# Mutations in a minibinder designed against the regulator YofA

The starting design is a helical minibinder of 82 residues that rests its second and third helices against the HTH-type transcriptional regulator YofA from Ruminococcus. The target sequence may represent only one domain of that protein.

Target sequence: MDVNFEYYKIFYYVAKYHNFTKAAQALNNSQPNITRAMNCLEQQLNTTLFIRTNRGVQLTPEGERLYTHVLSAMEQFQAAERSWQTAPDYPMEV

Starting design: SLEERIERLAAKAFAELEREASDPDLSEDEVYDAIDYVADGLQADIFEAVEDEEGIDEDEVYDLLDVALLEIIEEFLRRRAA

All structures and binding outcomes described here are computed, and none comes from an experiment.

On binder helix 2, D29 forms a salt bridge with target K22, while Y32 lies against target T21, K22 and Q25 and hydrogen bonds to N19 and Q25. Binder I35 touches target T21, and binder D36 hydrogen bonds to target N19, F20 and T21. Binder D33 and Y37 meet the target loop at N54 to G56, and binder D40 pairs with target R52.

On binder helix 3, Y62, L65 and L69 gather around target P32. Binder D59 and Y62 reach target R36, and binder D66 hydrogen bonds to target S30. Each mutant is made from, and compared with, the incumbent, meaning the best design so far. All mutations are in the binder.

## F47M

The F47M mutant scores about level with the starting design. Neither the phenylalanine nor the more flexible methionine makes lasting contact with the target from this part of helix 2, which probably explains the indifference. The starting design remains the incumbent.

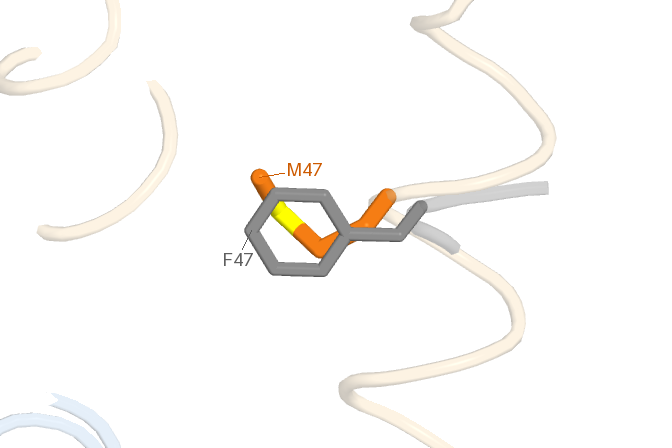
F47M has no target residue near enough to draw; close-ups show the old side chain in gray, the new one in orange and target residues in blue. Each close-up shows one of several predicted models, with close polar atoms joined by dashes; only those that persist from model to model count as bonds in the text.

## L70F

L70F leaves the prediction essentially unchanged. The mutation puts a larger, aromatic side chain on helix 3, but the ring, like the leucine before it, finds no consistent partner on the target. L70 is retained.

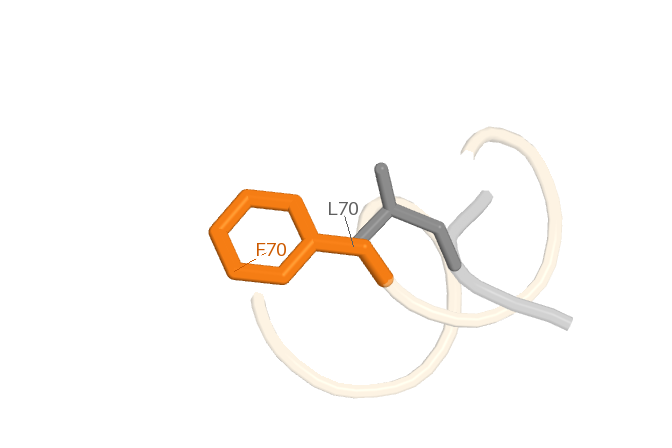
L70F is shown alone, with no target residue within drawing range.

## D36F

The D36F mutant scores far below the incumbent and is discarded. D36, on helix 2, hydrogen bonds to target N19 and T21 and to the backbone of F20 and T21, where a target helix begins. A carboxylate suits the exposed backbone NH groups typical of such a site, whereas a bulky phenyl ring cannot replace those bonds. The mutant cannot be placed reliably on the target, so this explanation is inferred from the original contacts.

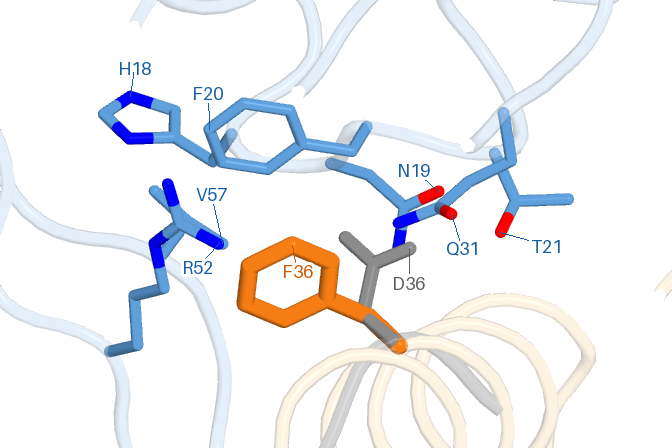
D36F is overlaid on the incumbent's pose, near target N19, F20, T21 and Q31.

## D36Q, Y37H and Y62D

Together, D36Q, Y37H and Y62D come out far behind in the prediction, and none is kept. On helix 2, glutamine lengthens and neutralizes the side chain facing target N19 to T21, and histidine shrinks the ring lying on target N54. On helix 3, aspartate removes the ring that covers target P32 and R36. No trustworthy complex emerges, and this mutant alone cannot apportion the damage.

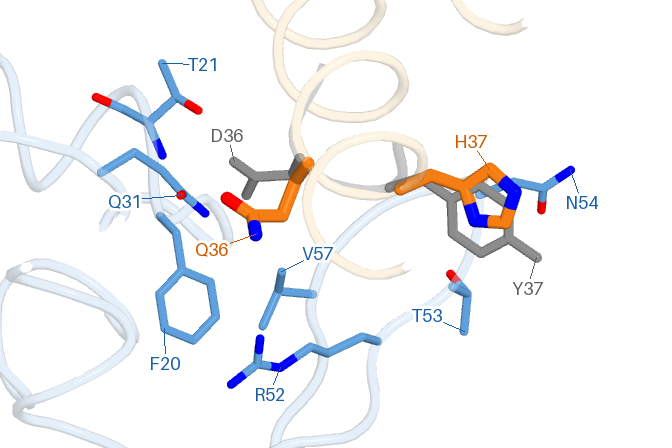
D36Q and Y37H are superimposed on the incumbent's pose, beside target F20, T21, T53 and N54.

## Y37W

Y37W is predicted to boost binding. The tyrosine on helix 2 touches target N54, while tryptophan spreads across both T53 and N54 of that loop. The broader indole surface plausibly accounts for the gain, even though binder Y62 loses its contact with target P32 in this model. The mutant becomes the incumbent.

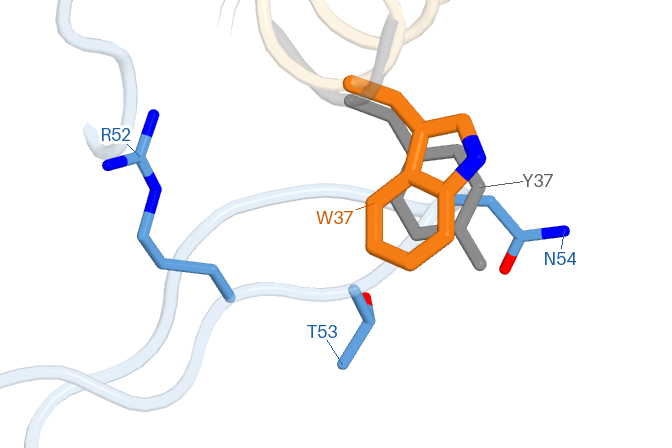
Y37W is shown with target R52, T53 and N54.

## E58R, D59K and L69D

The combination of E58R, D59K and L69D scores far below the incumbent and is dropped. In the incumbent's helix 3, E58 grazes target R36, D59 forms a salt bridge with it, and L69 rests on target P32. The mutant has no dependable binding pose. Positive charges near the arginine may cause repulsion, and a carboxylate is a poor partner for a proline ring, but the effects are not separated.

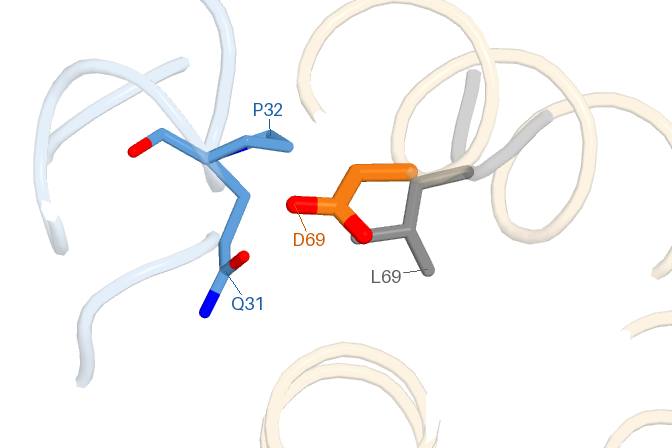
L69D is laid onto the incumbent's pose, next to target Q31 and P32.

## D36L

D36L is predicted to diminish binding sharply, so the aspartate stays. Leucine branches much as aspartate does, but its side chain cannot hydrogen bond to target N19, T21 or the adjacent backbone. The binder's placement becomes uncertain, suggesting that a similar shape is insufficient at this polar site.

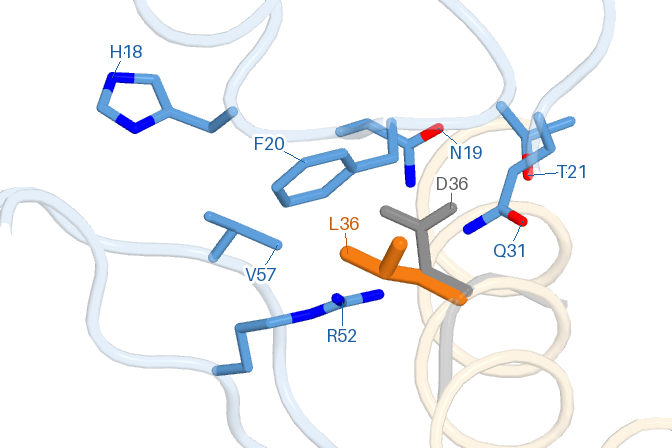
D36L is placed in the incumbent's pose, with target N19, F20 and T21 among its neighbors.

## D36H, W37Q and E58Y

With D36H, W37Q and E58Y, the design falls far behind in the prediction, and the incumbent stands. Histidine replaces the carboxylate at target N19 to T21, glutamine gives up the indole on target T53 and N54, and tyrosine removes a negative charge near target R36. No reliable pose is available. The other mutants at binder position 36 make D36H a likely contributor, although it is not isolated.

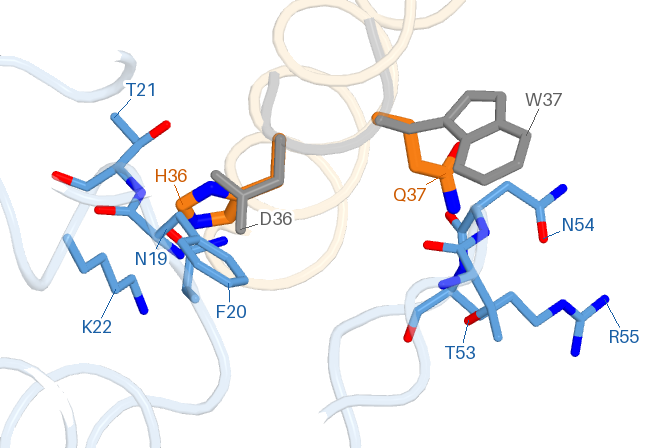
D36H and W37Q are overlaid on the incumbent's pose, near target N19 to K22 and T53 to R55.

## D33N

The D33N mutant scores above the incumbent and replaces it. Asparagine preserves the packing of this helix 2 position against target R55 and G56 and adds a hydrogen bond to the R55 backbone. Its amide can donate a hydrogen bond, unlike a carboxylate, which may explain the advantage. Elsewhere, the salt bridge from binder D59 to target R36 disappears.

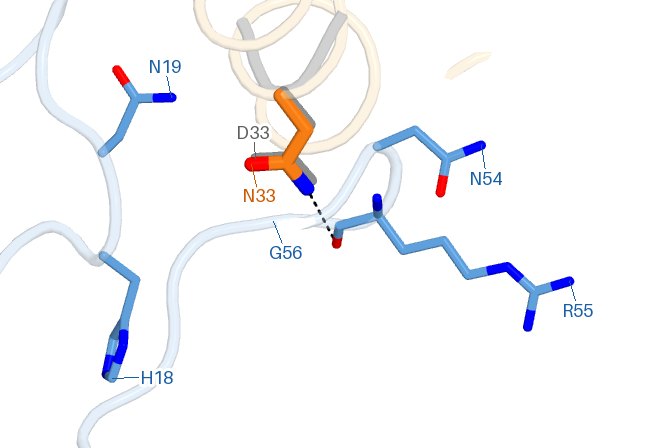
Binder D33N is shown with target H18, N19, N54, R55 and G56.

## Y62E

Y62E comes out behind in the prediction and is not adopted. In the current incumbent's model, this helix 3 tyrosine lies on both target P32 and R36, whereas glutamate only brushes R36. Binder D66 trades its hydrogen bond to target S30 for contact with P32 and a salt bridge with R36. Binder I73 reaches target Q31, and binder L65 leaves target P32. The new contacts apparently fail to repay the lost packing.

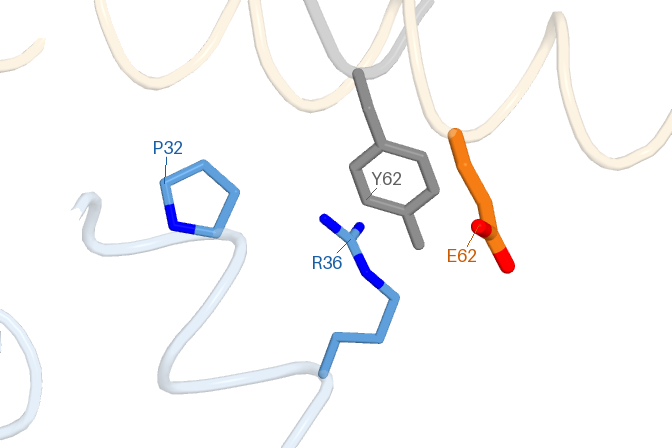
Y62E is shown beside target P32 and R36.

## D36Q

On its own, D36Q scores far below the incumbent and is rejected. Glutamine can form hydrogen bonds, yet the mutant finds no convincing position on the target. The network around target N19, F20 and T21 therefore seems to require aspartate's charge, its short reach, or both.

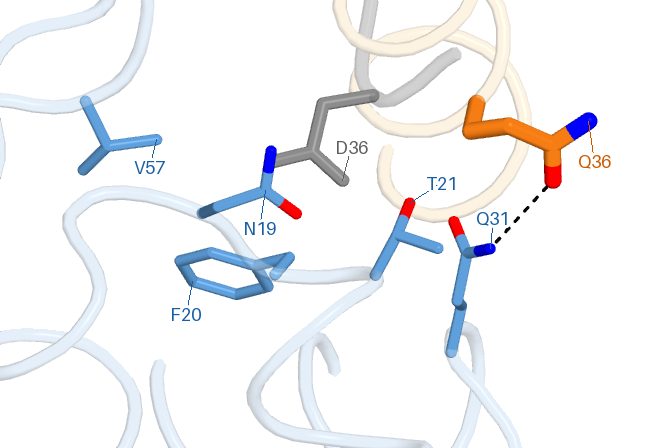
D36Q appears with target N19, F20, T21, Q31 and V57.

## N33R

Binder N33R is predicted to diminish binding, and the incumbent keeps its asparagine. Arginine retains the hydrogen bond to the target R55 backbone and the contact with G56, but no longer packs against R55. A long, positive side chain may be ill suited to a loop that already carries an arginine.

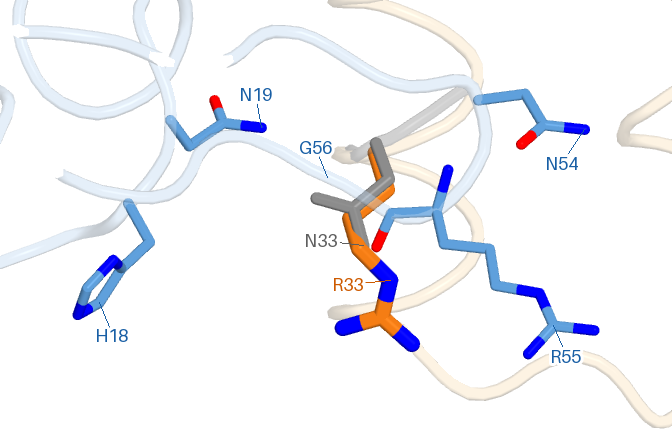
Binder N33R is shown near target H18, N19, N54, R55 and G56.

## L77R

The L77R mutant scores below the incumbent and is set aside. Both leucine and arginine make only glancing contact with target Q25 from this position on helix 3. The contacts do not explain the decline.

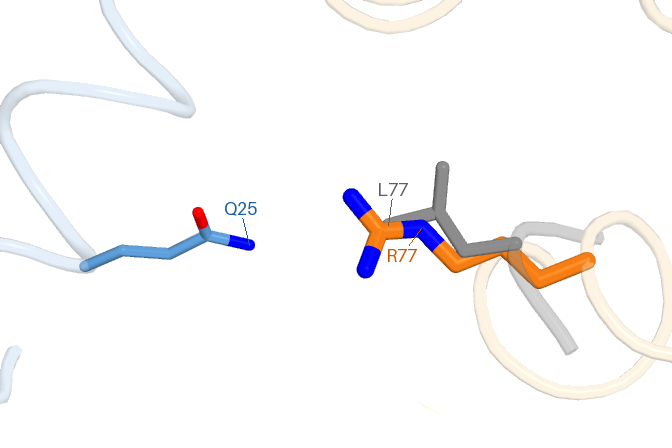
L77R is shown with target Q25.

## A39L

A39L puts the design behind in the prediction, so alanine is retained. On helix 2, the small methyl group scarcely reaches target Q31, while leucine packs against it. The added contact brings no net benefit, possibly because a bulky nonpolar group crowds the polar glutamine.

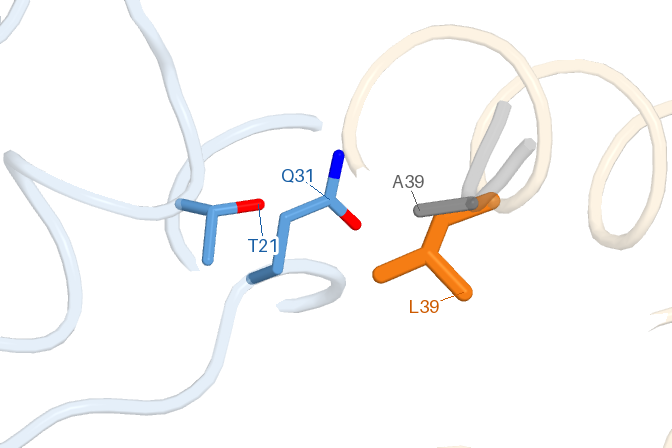
A39L is shown with target T21 and Q31.

## D40F

D40F comes out ahead in the prediction and is carried forward. Aspartate at this helix 2 position forms a salt bridge with target R52, whereas phenylalanine nestles among target F20, T35, R52 and V57. Covering this largely nonpolar patch is probably worth more than the ion pair. In addition, binder A39 now packs against target Q31, binder I73 meets target T21, and binder D59 regains its salt bridge with target R36.

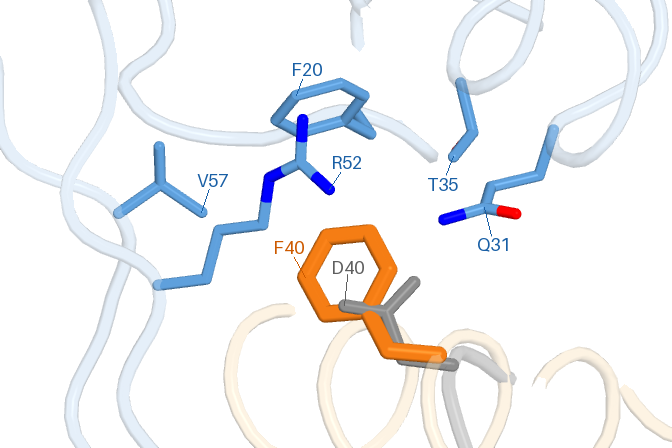
D40F is shown among target F20, Q31, T35, R52 and V57.

## N33D, L69M and L77F

The mutant carrying N33D, L69M and L77F scores above the incumbent and takes its place. The restored aspartate still lies on target R55 and G56 but lacks the backbone hydrogen bond. On helix 3, M69 maintains leucine's contact with target P32, and F77 has no persistent partner where leucine grazed target Q25.

Elsewhere, binder Q43 gains contact with target T35, binder E58 pairs with target R36, and binder D66 hydrogen bonds to target N33. Packing is lost between binder Y32 and target N19, and between binder I73 and target T21. No single mutation can be credited, and the reversion is not necessarily helpful, given the earlier gain from D33N alone.

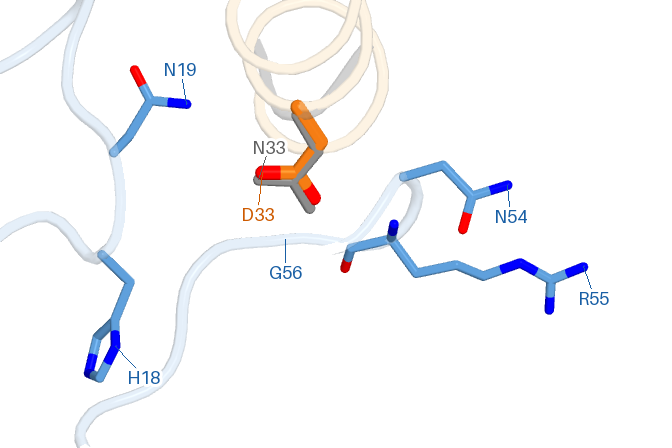
Binder N33D appears alongside target H18, N19, N54, R55 and G56.

## F40D

The reversion F40D is predicted to diminish binding, and phenylalanine stays. In place of the ring's packing against target F20, T35, R52 and V57, aspartate only skims target Q31, T35 and R52, without recovering its former salt bridge. Nearby, binder Q43 loses its hydrogen bond to target Q31 and its contacts with P32 and T35. The ring may thus help seat the next turn of helix 2 as well.

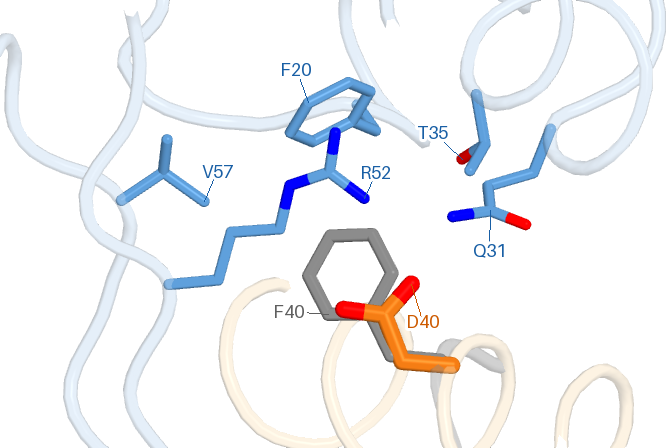
F40D is shown with target F20, Q31, T35, R52 and V57.

## I35Q

I35Q comes out far behind in the prediction and is not kept. The isoleucine on helix 2 sits against target T21, which glutamine hardly reaches. A branched hydrocarbon probably suits the threonine methyl group better than a flexible amide does, and it may also shelter the hydrogen bonds of neighboring binder D36.

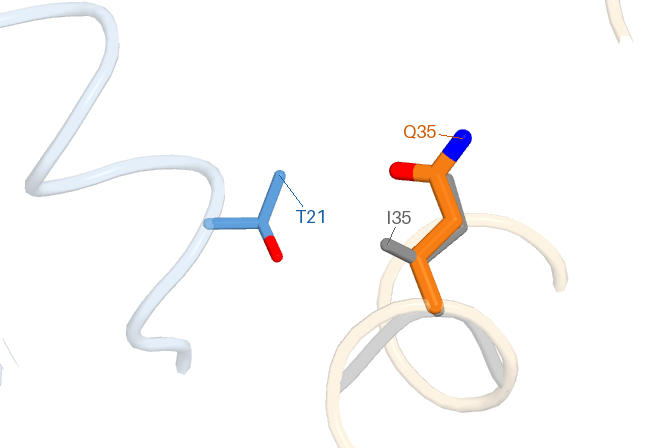
I35Q is shown next to target T21.

## F40L

The F40L mutant scores far below the incumbent, which is retained. Leucine still touches target T35 and R52 but misses F20 and V57, suggesting that the patch calls for the reach and flat face of a ring. Hydrophobicity alone appears insufficient, and the contacts do not explain why leucine costs more than aspartate here.

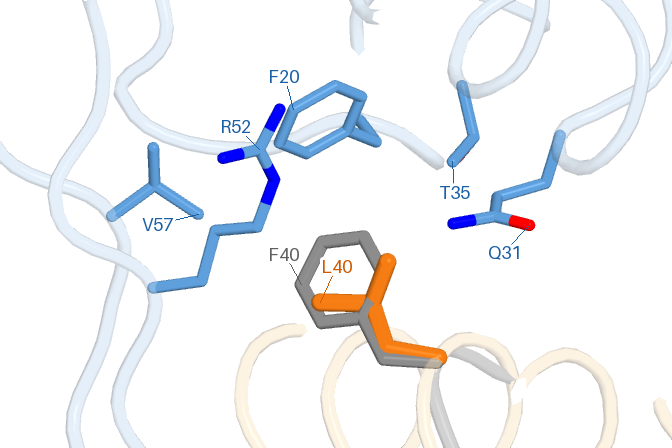
F40L appears among target F20, Q31, T35, R52 and V57.

## The design carrying Y37W, D40F, L69M and L77F

The best design overall differs from the start by Y37W, D40F, L69M and L77F, with binder position 33 back at aspartate. It scores far above the starting design, and its interface is predicted with confidence.

Final sequence: SLEERIERLAAKAFAELEREASDPDLSEDEVYDAIDWVAFGLQADIFEAVEDEEGIDEDEVYDLLDVAMLEIIEEFFRRRAA

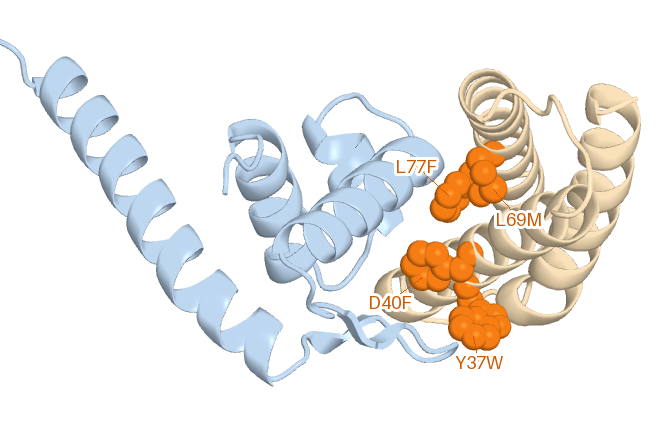
The whole final complex shows the target in pale blue and the binder in pale orange, with side chains that differ from the start as orange spheres.

The predictions favor a binder whose helix 2 combines a precise polar anchor with broad aromatic packing. The anchor is D36, bonded to target N19 to T21, with nonpolar I35 beside it. Tryptophan is preferred at binder position 37, over target T53 and N54, and phenylalanine at position 40, against target F20, T35, R52 and V57. Binder position 39 does better small, and position 33 suits a short polar residue, with asparagine ahead of aspartate in the isolated comparison.

On helix 3, the predictions favor Y62 over glutamate against target P32 and R36. Less certainly, since the evidence comes from combined mutations, they favor leucine or methionine at binder position 69 and acidic residues at 58 and 59. The mutations tried at binder positions 47 and 70 matter little. The changes to avoid in the binder, by these predictions, are replacing D36, placing glutamine at 35 or leucine at 39, giving up the ring at 40 or 62, and introducing arginine at 33 or 77.